Redesigning a minibinder for a Nudix hydrolase domain

The target is a Nudix hydrolase domain-containing protein from Rhodosorus marinus.

Target sequence: MVDDAQMIRVGLGVFIERGSKFLIGKRIGSHGSGTWGLPGGYLEFGESFEECARREAREETGLELGSQVSVVTAVNNIFEEEMKHTVTIFVRGTSAEGTPKVMEPSKCENWMWVDWDQELPSPLFLPLEQLAMKGDGLGFLAKKP

Starting binder, our first baseline: MEDEDDILEMAFRVEGEDPEELKEEAEKRKDEIKEMVKKRDKKYPDVELEDMEVSKYEGKYYAQLEFKLSKKKR

Backbone model:
Amino acid sequence: MVDDAQMIRVGLGVFIERGSKFLIGKRIGSHGSGTWGLPGGYLEFGESFEECARREAREETGLELGSQVSVVTAVNNIFEEEMKHTVTIFVRGTSAEGTPKVMEPSKCENWMWVDWDQELPSPLFLPLEQLAMKGDGLGFLAKKP
Amino acid sequence: MEDEDDILEMAFRVEGEDPEELKEEAEKRKDEIKEMVKKRDKKYPDVELEDMEVSKYEGKYYAQLEFKLSKKKR
């Protein structure tokens, strides 16, 4: 049992986009340490998805998202070995300027821009890996006219 | 919306025990990080360290290494 209440948690994964690329970083010191994931975190009480995405982007990377933040999909993550259950809401938004920074160096090693058609770093944080498996890669998110 | 991606900016952090040793360690590791980044993204052959700043976070010392990647060598 991971929780007395057996809670299902809601988290966000934020595709911070710039041009043809999105931001990815290596997680450390937390759940999924050593895997590559998106900026993100748990949805807080009273937050909209857009508010959560902007907060997490700022808190973890220092980047500001533009005016349009949209929900892409949700992935239902059941971690049987860890006895955890999370729903990850994937969202996307554009950040036109500014240098990404490792704002929480105890939780993140780096931030790198990667192309949608580029081989992704490995291993991926499970929610992102599950999204990629469902979509046969991440290409379905690429090249928004 | 971004119209050009000729330049990319990336960040890495290095952990250390005290500020002076941390700066020395970060200088030693910058070429290692440059090589890793170059292998990862061959579209951007010009990789330069643009900034290094030491700070304290939750009782530990970190160096923030900011790299600038360019499609054109120079």

Every structure here, and every verdict on whether a replacement strengthens, weakens or preserves binding, is computed rather than measured.

Problem. What does p.Phe12Leu, in the binder's first strand, do to predicted binding?

Solution. It makes it far weaker. The binder's Phe12 rests against target Asn110 and Met112, whereas leucine finds no lasting partner. The binder shifts, and its Leu8 leaves target Lys21. Keeping this position hydrophobic is evidently not enough to keep the original arrangement.

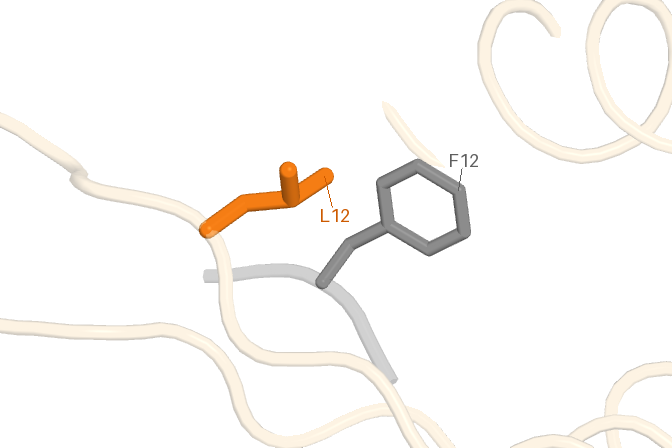
The p.Phe12Leu site, with the old binder overlaid on the new pose, the old side chain gray and the new one orange; target residues, blue in close-ups, are too distant to appear here. These views use one predicted model apiece and draw its polar contacts as dashes; the text counts only contacts that most of the models share.

Problem. How does p.Arg13Tyr/p.Asp41Arg/p.Tyr57His/p.Glu66Gln, spread over three strands and a loop, compare with the baseline?

Solution. This variant is predicted to bind far worse. In the baseline, binder Arg13 and Tyr57 both lie against target Pro105, and binder Glu66 forms a salt bridge with target Lys101. The variant cannot be placed reliably on the target, so we can neither read its contacts nor blame one replacement.

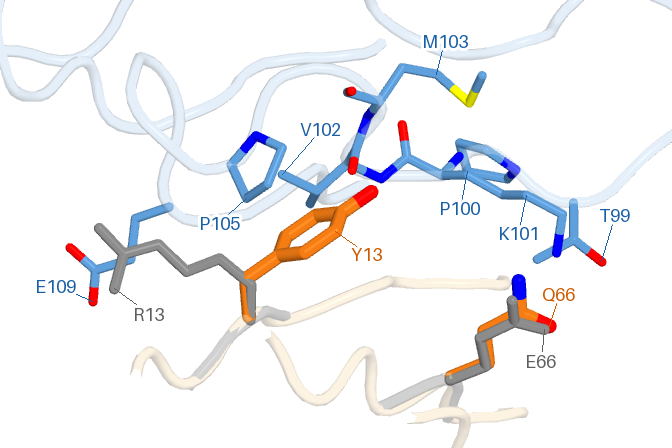
The p.Arg13Tyr/p.Glu66Gln replacements, overlaid on the baseline pose near target Lys101, Pro105 and Glu109.

Problem. Turn to the binder's first helix. What do you expect from p.Arg40Tyr?

Solution. Computed binding is about the same, and the baseline stays. Binder Arg40 hydrogen-bonds to target Gln118 and the backbone of Glu119, and touches Pro121. Tyrosine gives up those bonds but lies against target Met112, Glu119, Leu120 and Pro121. Broader packing plausibly makes up for the lost polar contacts.

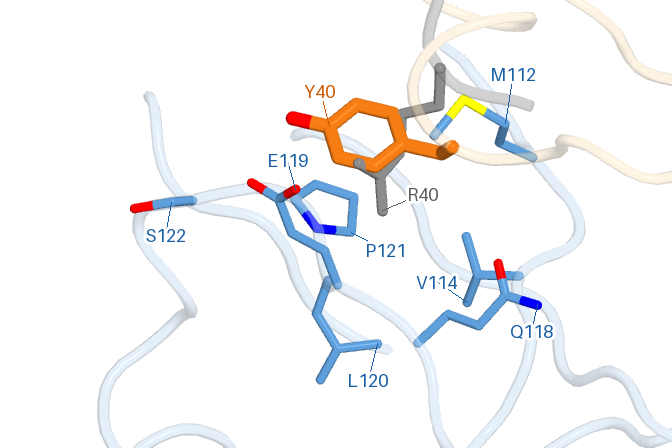
The p.Arg40Tyr replacement beside target Met112, Glu119, Leu120 and Pro121.

Problem. Does it matter if p.Tyr62Phe removes a hydroxyl from the third strand?

Solution. Predicted binding hardly moves, and the replacement is not kept. Either ring sits against target Pro105, which suggests that the aromatic face does the work and the hydroxyl adds little.

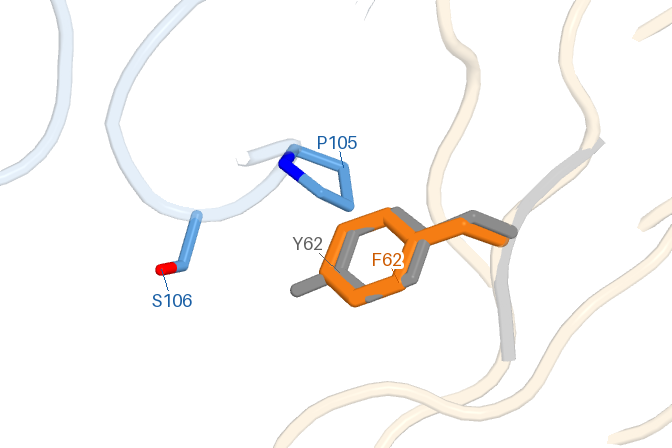
The p.Tyr62Phe replacement with target Pro105 and Ser106.

Problem. Back in the first strand, how does p.Phe12Asn fare?

Solution. It is predicted to bind about as well as the baseline, which we retain. The ring's packing against target Asn110 and Met112 gives way to glancing contact with Val102, Glu109 and Asn110, while binder Arg29 reaches target Glu109. So a ring is not essential here. The contacts do not explain why asparagine is tolerated when leucine is not.

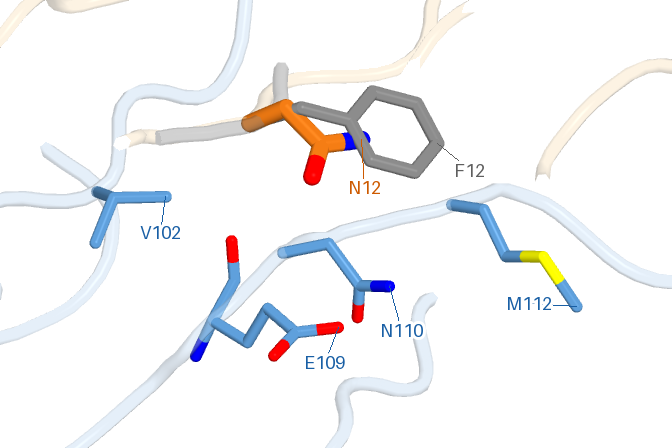
The p.Phe12Asn replacement near target Val102, Glu109, Asn110 and Met112.

Problem. What follows from p.Ala11Phe/p.Asp41Gln/p.Tyr62Met/p.Glu66Ile?

Solution. Computed binding goes down sharply. Binder Phe11, in the first strand, keeps alanine's backbone hydrogen bond to target Trp111 and adds packing against Pro100, Trp111 and Trp113, but the binder moves. Its Met62 loses hold of target Pro105, and its Ile66 cannot form the salt bridge to target Lys101. Bulk at position 11 may force the move, although this variant cannot isolate the cause.

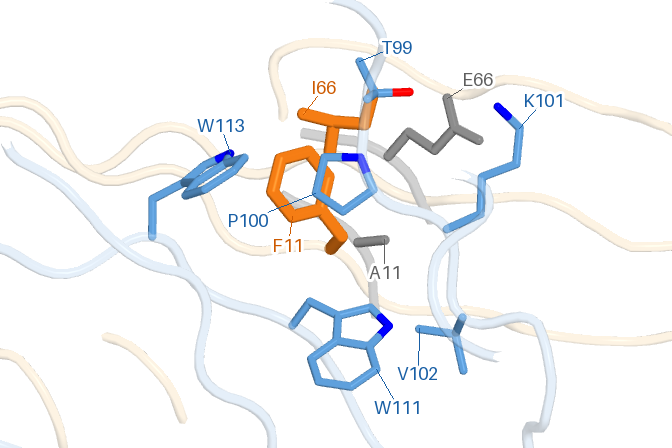
The p.Ala11Phe/p.Glu66Ile replacements among target Pro100, Lys101, Trp111 and Trp113.

Problem. Where would you place p.Glu9Asn/p.Met10Phe/p.Phe12Asp/p.Gln64Val, which alters the first and third strands?

Solution. Its predicted binding is weaker. Binder Asn9 still touches target Thr99, but the hydrogen bonds from this position to Thr99 and Trp113 disappear. Binder Phe10 trades target Trp113 for Asn110, and binder Asp12 only grazes the surface. Binder Val64, lacking an amide, loses the hydrogen bond to the backbone of target Val102. Any of these losses could contribute.

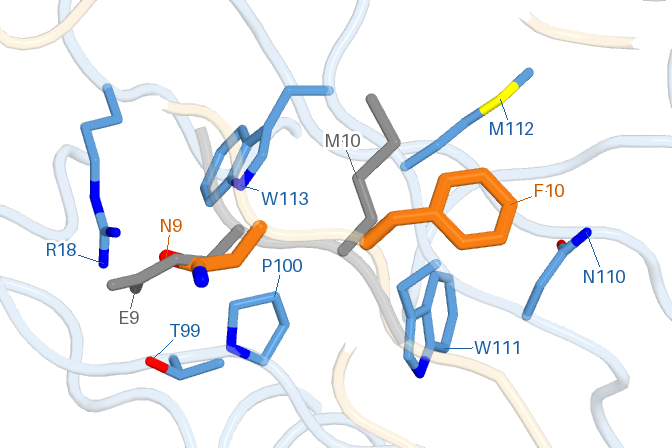
The p.Glu9Asn/p.Met10Phe replacements with target Thr99, Asn110, Met112 and Trp113.

Problem. Suppose the variant is p.Glu9Phe/p.Ala11Arg/p.Arg40Lys/p.Glu58Ser. What happens?

Solution. It is predicted to bind much worse, and no dependable arrangement emerges. In the baseline, all four binder positions make hydrogen bonds, including one from the loop residue Glu58 to target Ser106. A long arginine may fit poorly where alanine approached target Trp111, but that remains a guess.

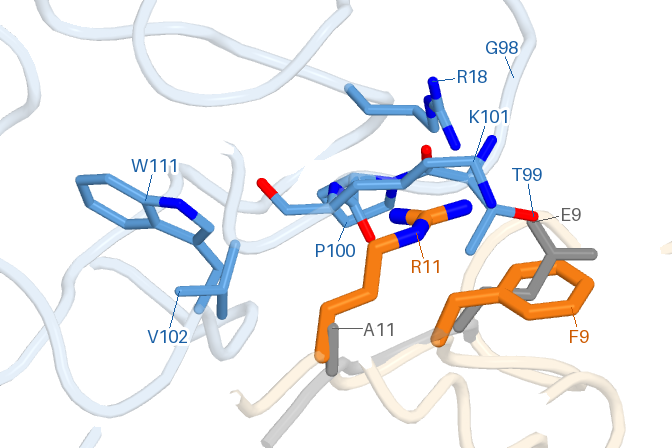
The p.Glu9Phe/p.Ala11Arg replacements, overlaid on the baseline pose near target Thr99, Lys101 and Trp111.

Problem. How about p.Glu2Leu/p.Asp5Glu/p.Arg13Ala/p.Asp41Ser, three loop replacements and one in the first strand?

Solution. Computed binding goes down. Binder Ala13 keeps the backbone pairing with target Glu109, but loses arginine's packing against that residue and its hydrogen bond to the backbone of target Pro105. Binder Glu5 lacks aspartate's bond to target Ser20, binder Ser41 merely brushes target Gln118, and position 2 has no stable contact either way. Shortening the arginine is a reasonable suspect, though untested alone.

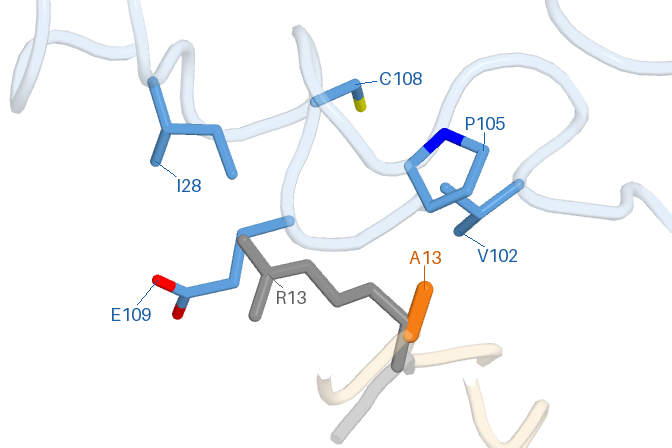
The p.Arg13Ala replacement beside target Val102, Pro105 and Glu109.

Problem. What is the effect of p.Tyr44Asp, in the loop after the first helix?

Solution. Predicted binding is far weaker. Binder Tyr44 lies against target Lys21, and with aspartate there the binder has no trustworthy placement. You might expect an acid to suit a lysine, but lysine also has a long hydrocarbon stem, which a ring probably covers better than a short carboxylate can.

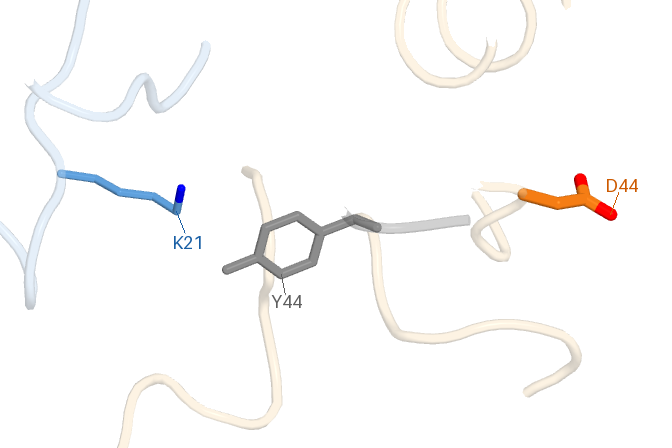
The p.Tyr44Asp replacement, overlaid on the baseline pose beside target Lys21.

Problem. Return to the helix. What does p.Arg40Ile do?

Solution. The variant is predicted to bind worse. Isoleucine reaches only target Met112, giving up arginine's contacts with Gln118, Glu119 and Pro121. Since tyrosine is tolerated, this position seems to need enough length to reach that target loop.

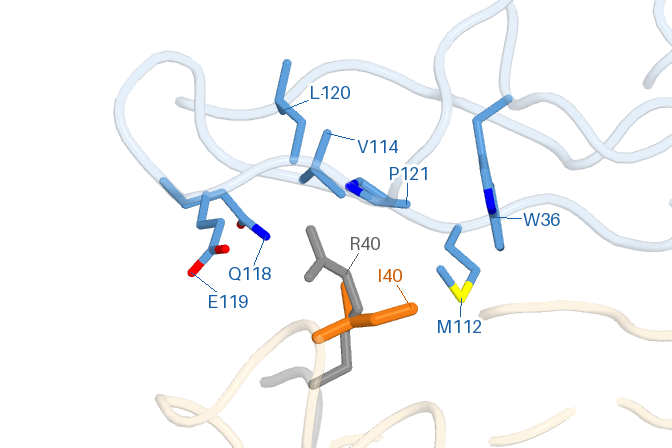
The p.Arg40Ile replacement with target Met112, Gln118, Glu119 and Pro121.

Problem. What comes of removing a charge from the adjoining binder loop with p.Asp41Asn?

Solution. Computed binding holds level, and the baseline stands. Binder Asp41 sits near the like charge of target Asp115, while asparagine makes no persistent contact. Any repulsion between the two acids apparently costs little.

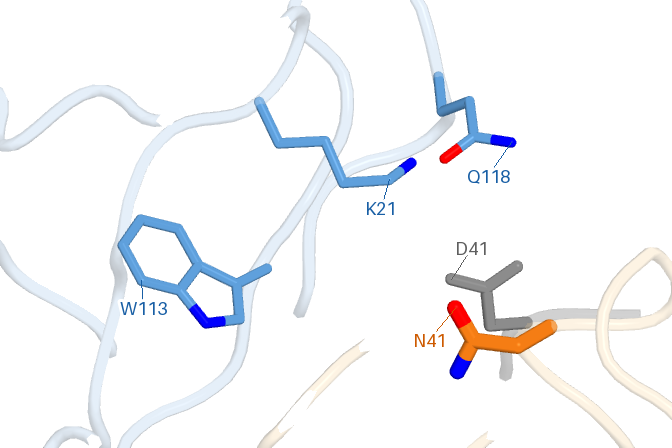
The p.Asp41Asn replacement near target Lys21, Trp113 and Gln118.

Problem. How does p.Glu9Tyr, in the first strand, compare?

Solution. It is predicted to bind better and becomes the baseline. Tyrosine loses glutamate's hydrogen bond to target Thr99, but still lies against that residue and keeps the backbone bond to target Trp113. Binder Glu66 switches from target Lys101 to a hydrogen bond with Thr99, and binder Asp41 gains a salt bridge to target Lys21. The benefit may come from a ring covering the threonine, from these rearrangements, or from both.

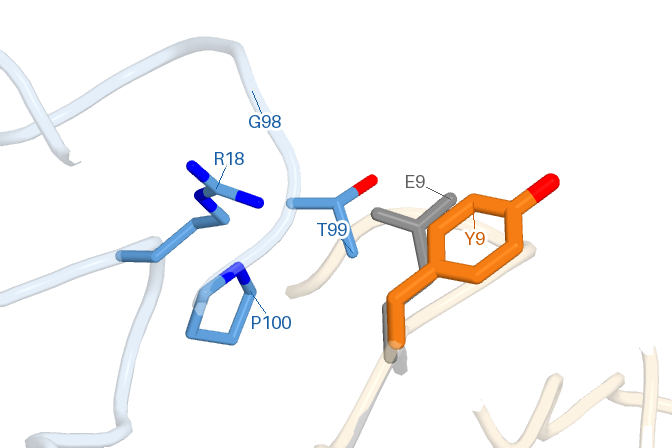
The p.Glu9Tyr replacement beside target Arg18, Thr99 and Pro100.

Problem. With binder Tyr9 in place, what does p.Ala11Tyr do two residues along?

Solution. Computed binding falls steeply. The backbone bond to target Trp111 survives, and the new ring meets target Thr99, Pro100, Trp111 and Trp113, even hydrogen-bonding to the last. Yet the binder is displaced, and its Tyr9 comes away from target Thr99. The variants with phenylalanine or arginine here also fare badly, so a small side chain probably lets the strand sit properly.

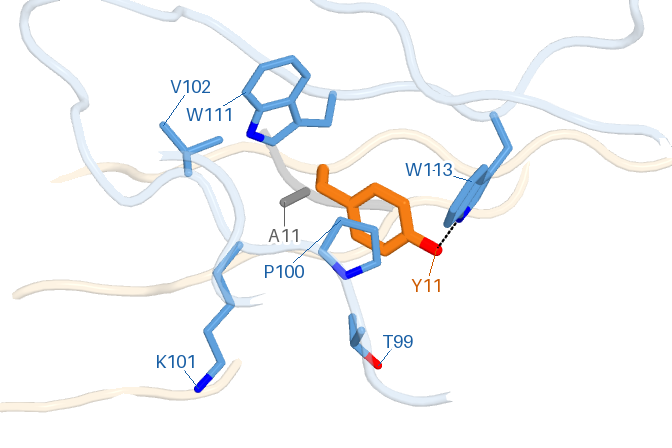
The p.Ala11Tyr replacement among target Thr99, Pro100, Trp111 and Trp113.

Problem. And what of its neighbor in the strand, p.Met10Ser?

Solution. Predicted binding is essentially unchanged, so the baseline keeps methionine. That side chain touches target Met112 and Trp113, and serine only Met112. The extra hydrophobic contact appears dispensable.

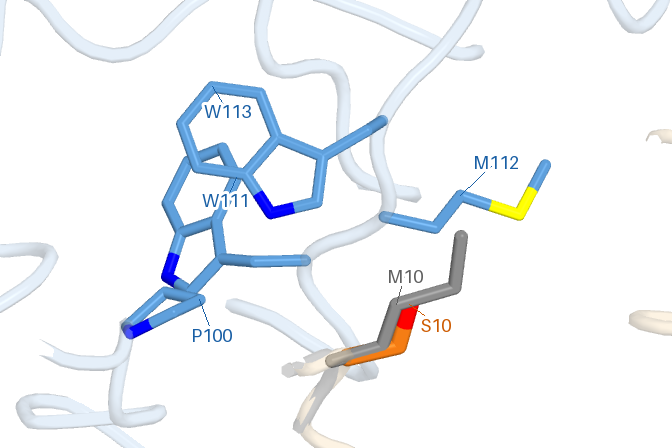
The p.Met10Ser replacement with target Met112 and Trp113.

Problem. What do you expect of p.Met10Ser/p.Arg40Tyr/p.Tyr44Phe/p.Gln64Tyr?

Solution. Predicted binding is stronger, and all four replacements are kept. Binder Ser10 only skims the target, while binder Tyr40 again trades hydrogen bonds for packing across target Met112, Glu119, Leu120 and Pro121. Binder Phe44 keeps a ring on target Lys21, binder Tyr64 moves from target Val102 to Pro105, and binder Met36 gains contact with target Trp36. The first two replacements were each neutral alone, so the gain may lie with the other two or with the combination.

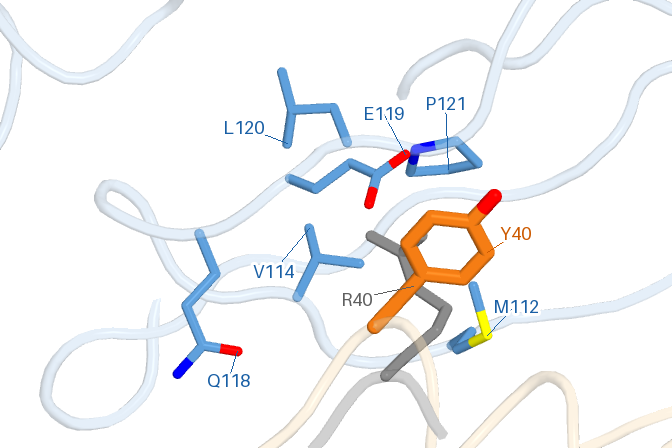
The p.Arg40Tyr replacement in this variant, with target Met112, Glu119, Leu120 and Pro121.

The best design overall therefore carries p.Glu9Tyr/p.Met10Ser/p.Arg40Tyr/p.Tyr44Phe/p.Gln64Tyr. It is predicted to bind far better than the starting binder, with a confidently modelled interface.

Final sequence: MEDEDDILYSAFRVEGEDPEELKEEAEKRKDEIKEMVKKYDKKFPDVELEDMEVSKYEGKYYAYLEFKLSKKKR

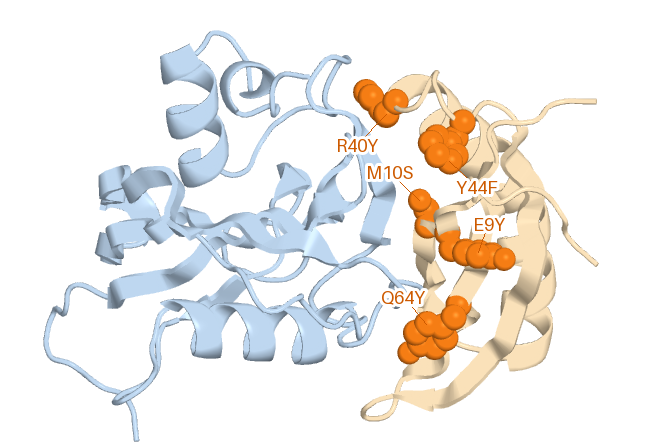
The whole final complex, with the target pale blue, the binder pale orange and side chains that differ from the start as orange spheres.

So what does this target want from a binder? The predictions favor a first strand whose backbone hydrogen-bonds to target Glu109, Trp111 and Trp113. Along that binder strand they favor tyrosine at 9 and a small residue at 11, and probably arginine at 13 to reach the backbone around target Pro105. In the best design, binder rings at 57, 62 and 64 also gather on that proline. Binder position 40 appears to need a long side chain, tyrosine or arginine, that reaches target Glu119 and Pro121, and position 44 an aromatic ring against target Lys21.

The predictions tolerate serine at binder position 10, asparagine at 12 or 41, and phenylalanine at 62. They argue against bulk at 11, leucine at 12, isoleucine at 40 and aspartate at 44, and against new contacts that come at the price of shifting the binder.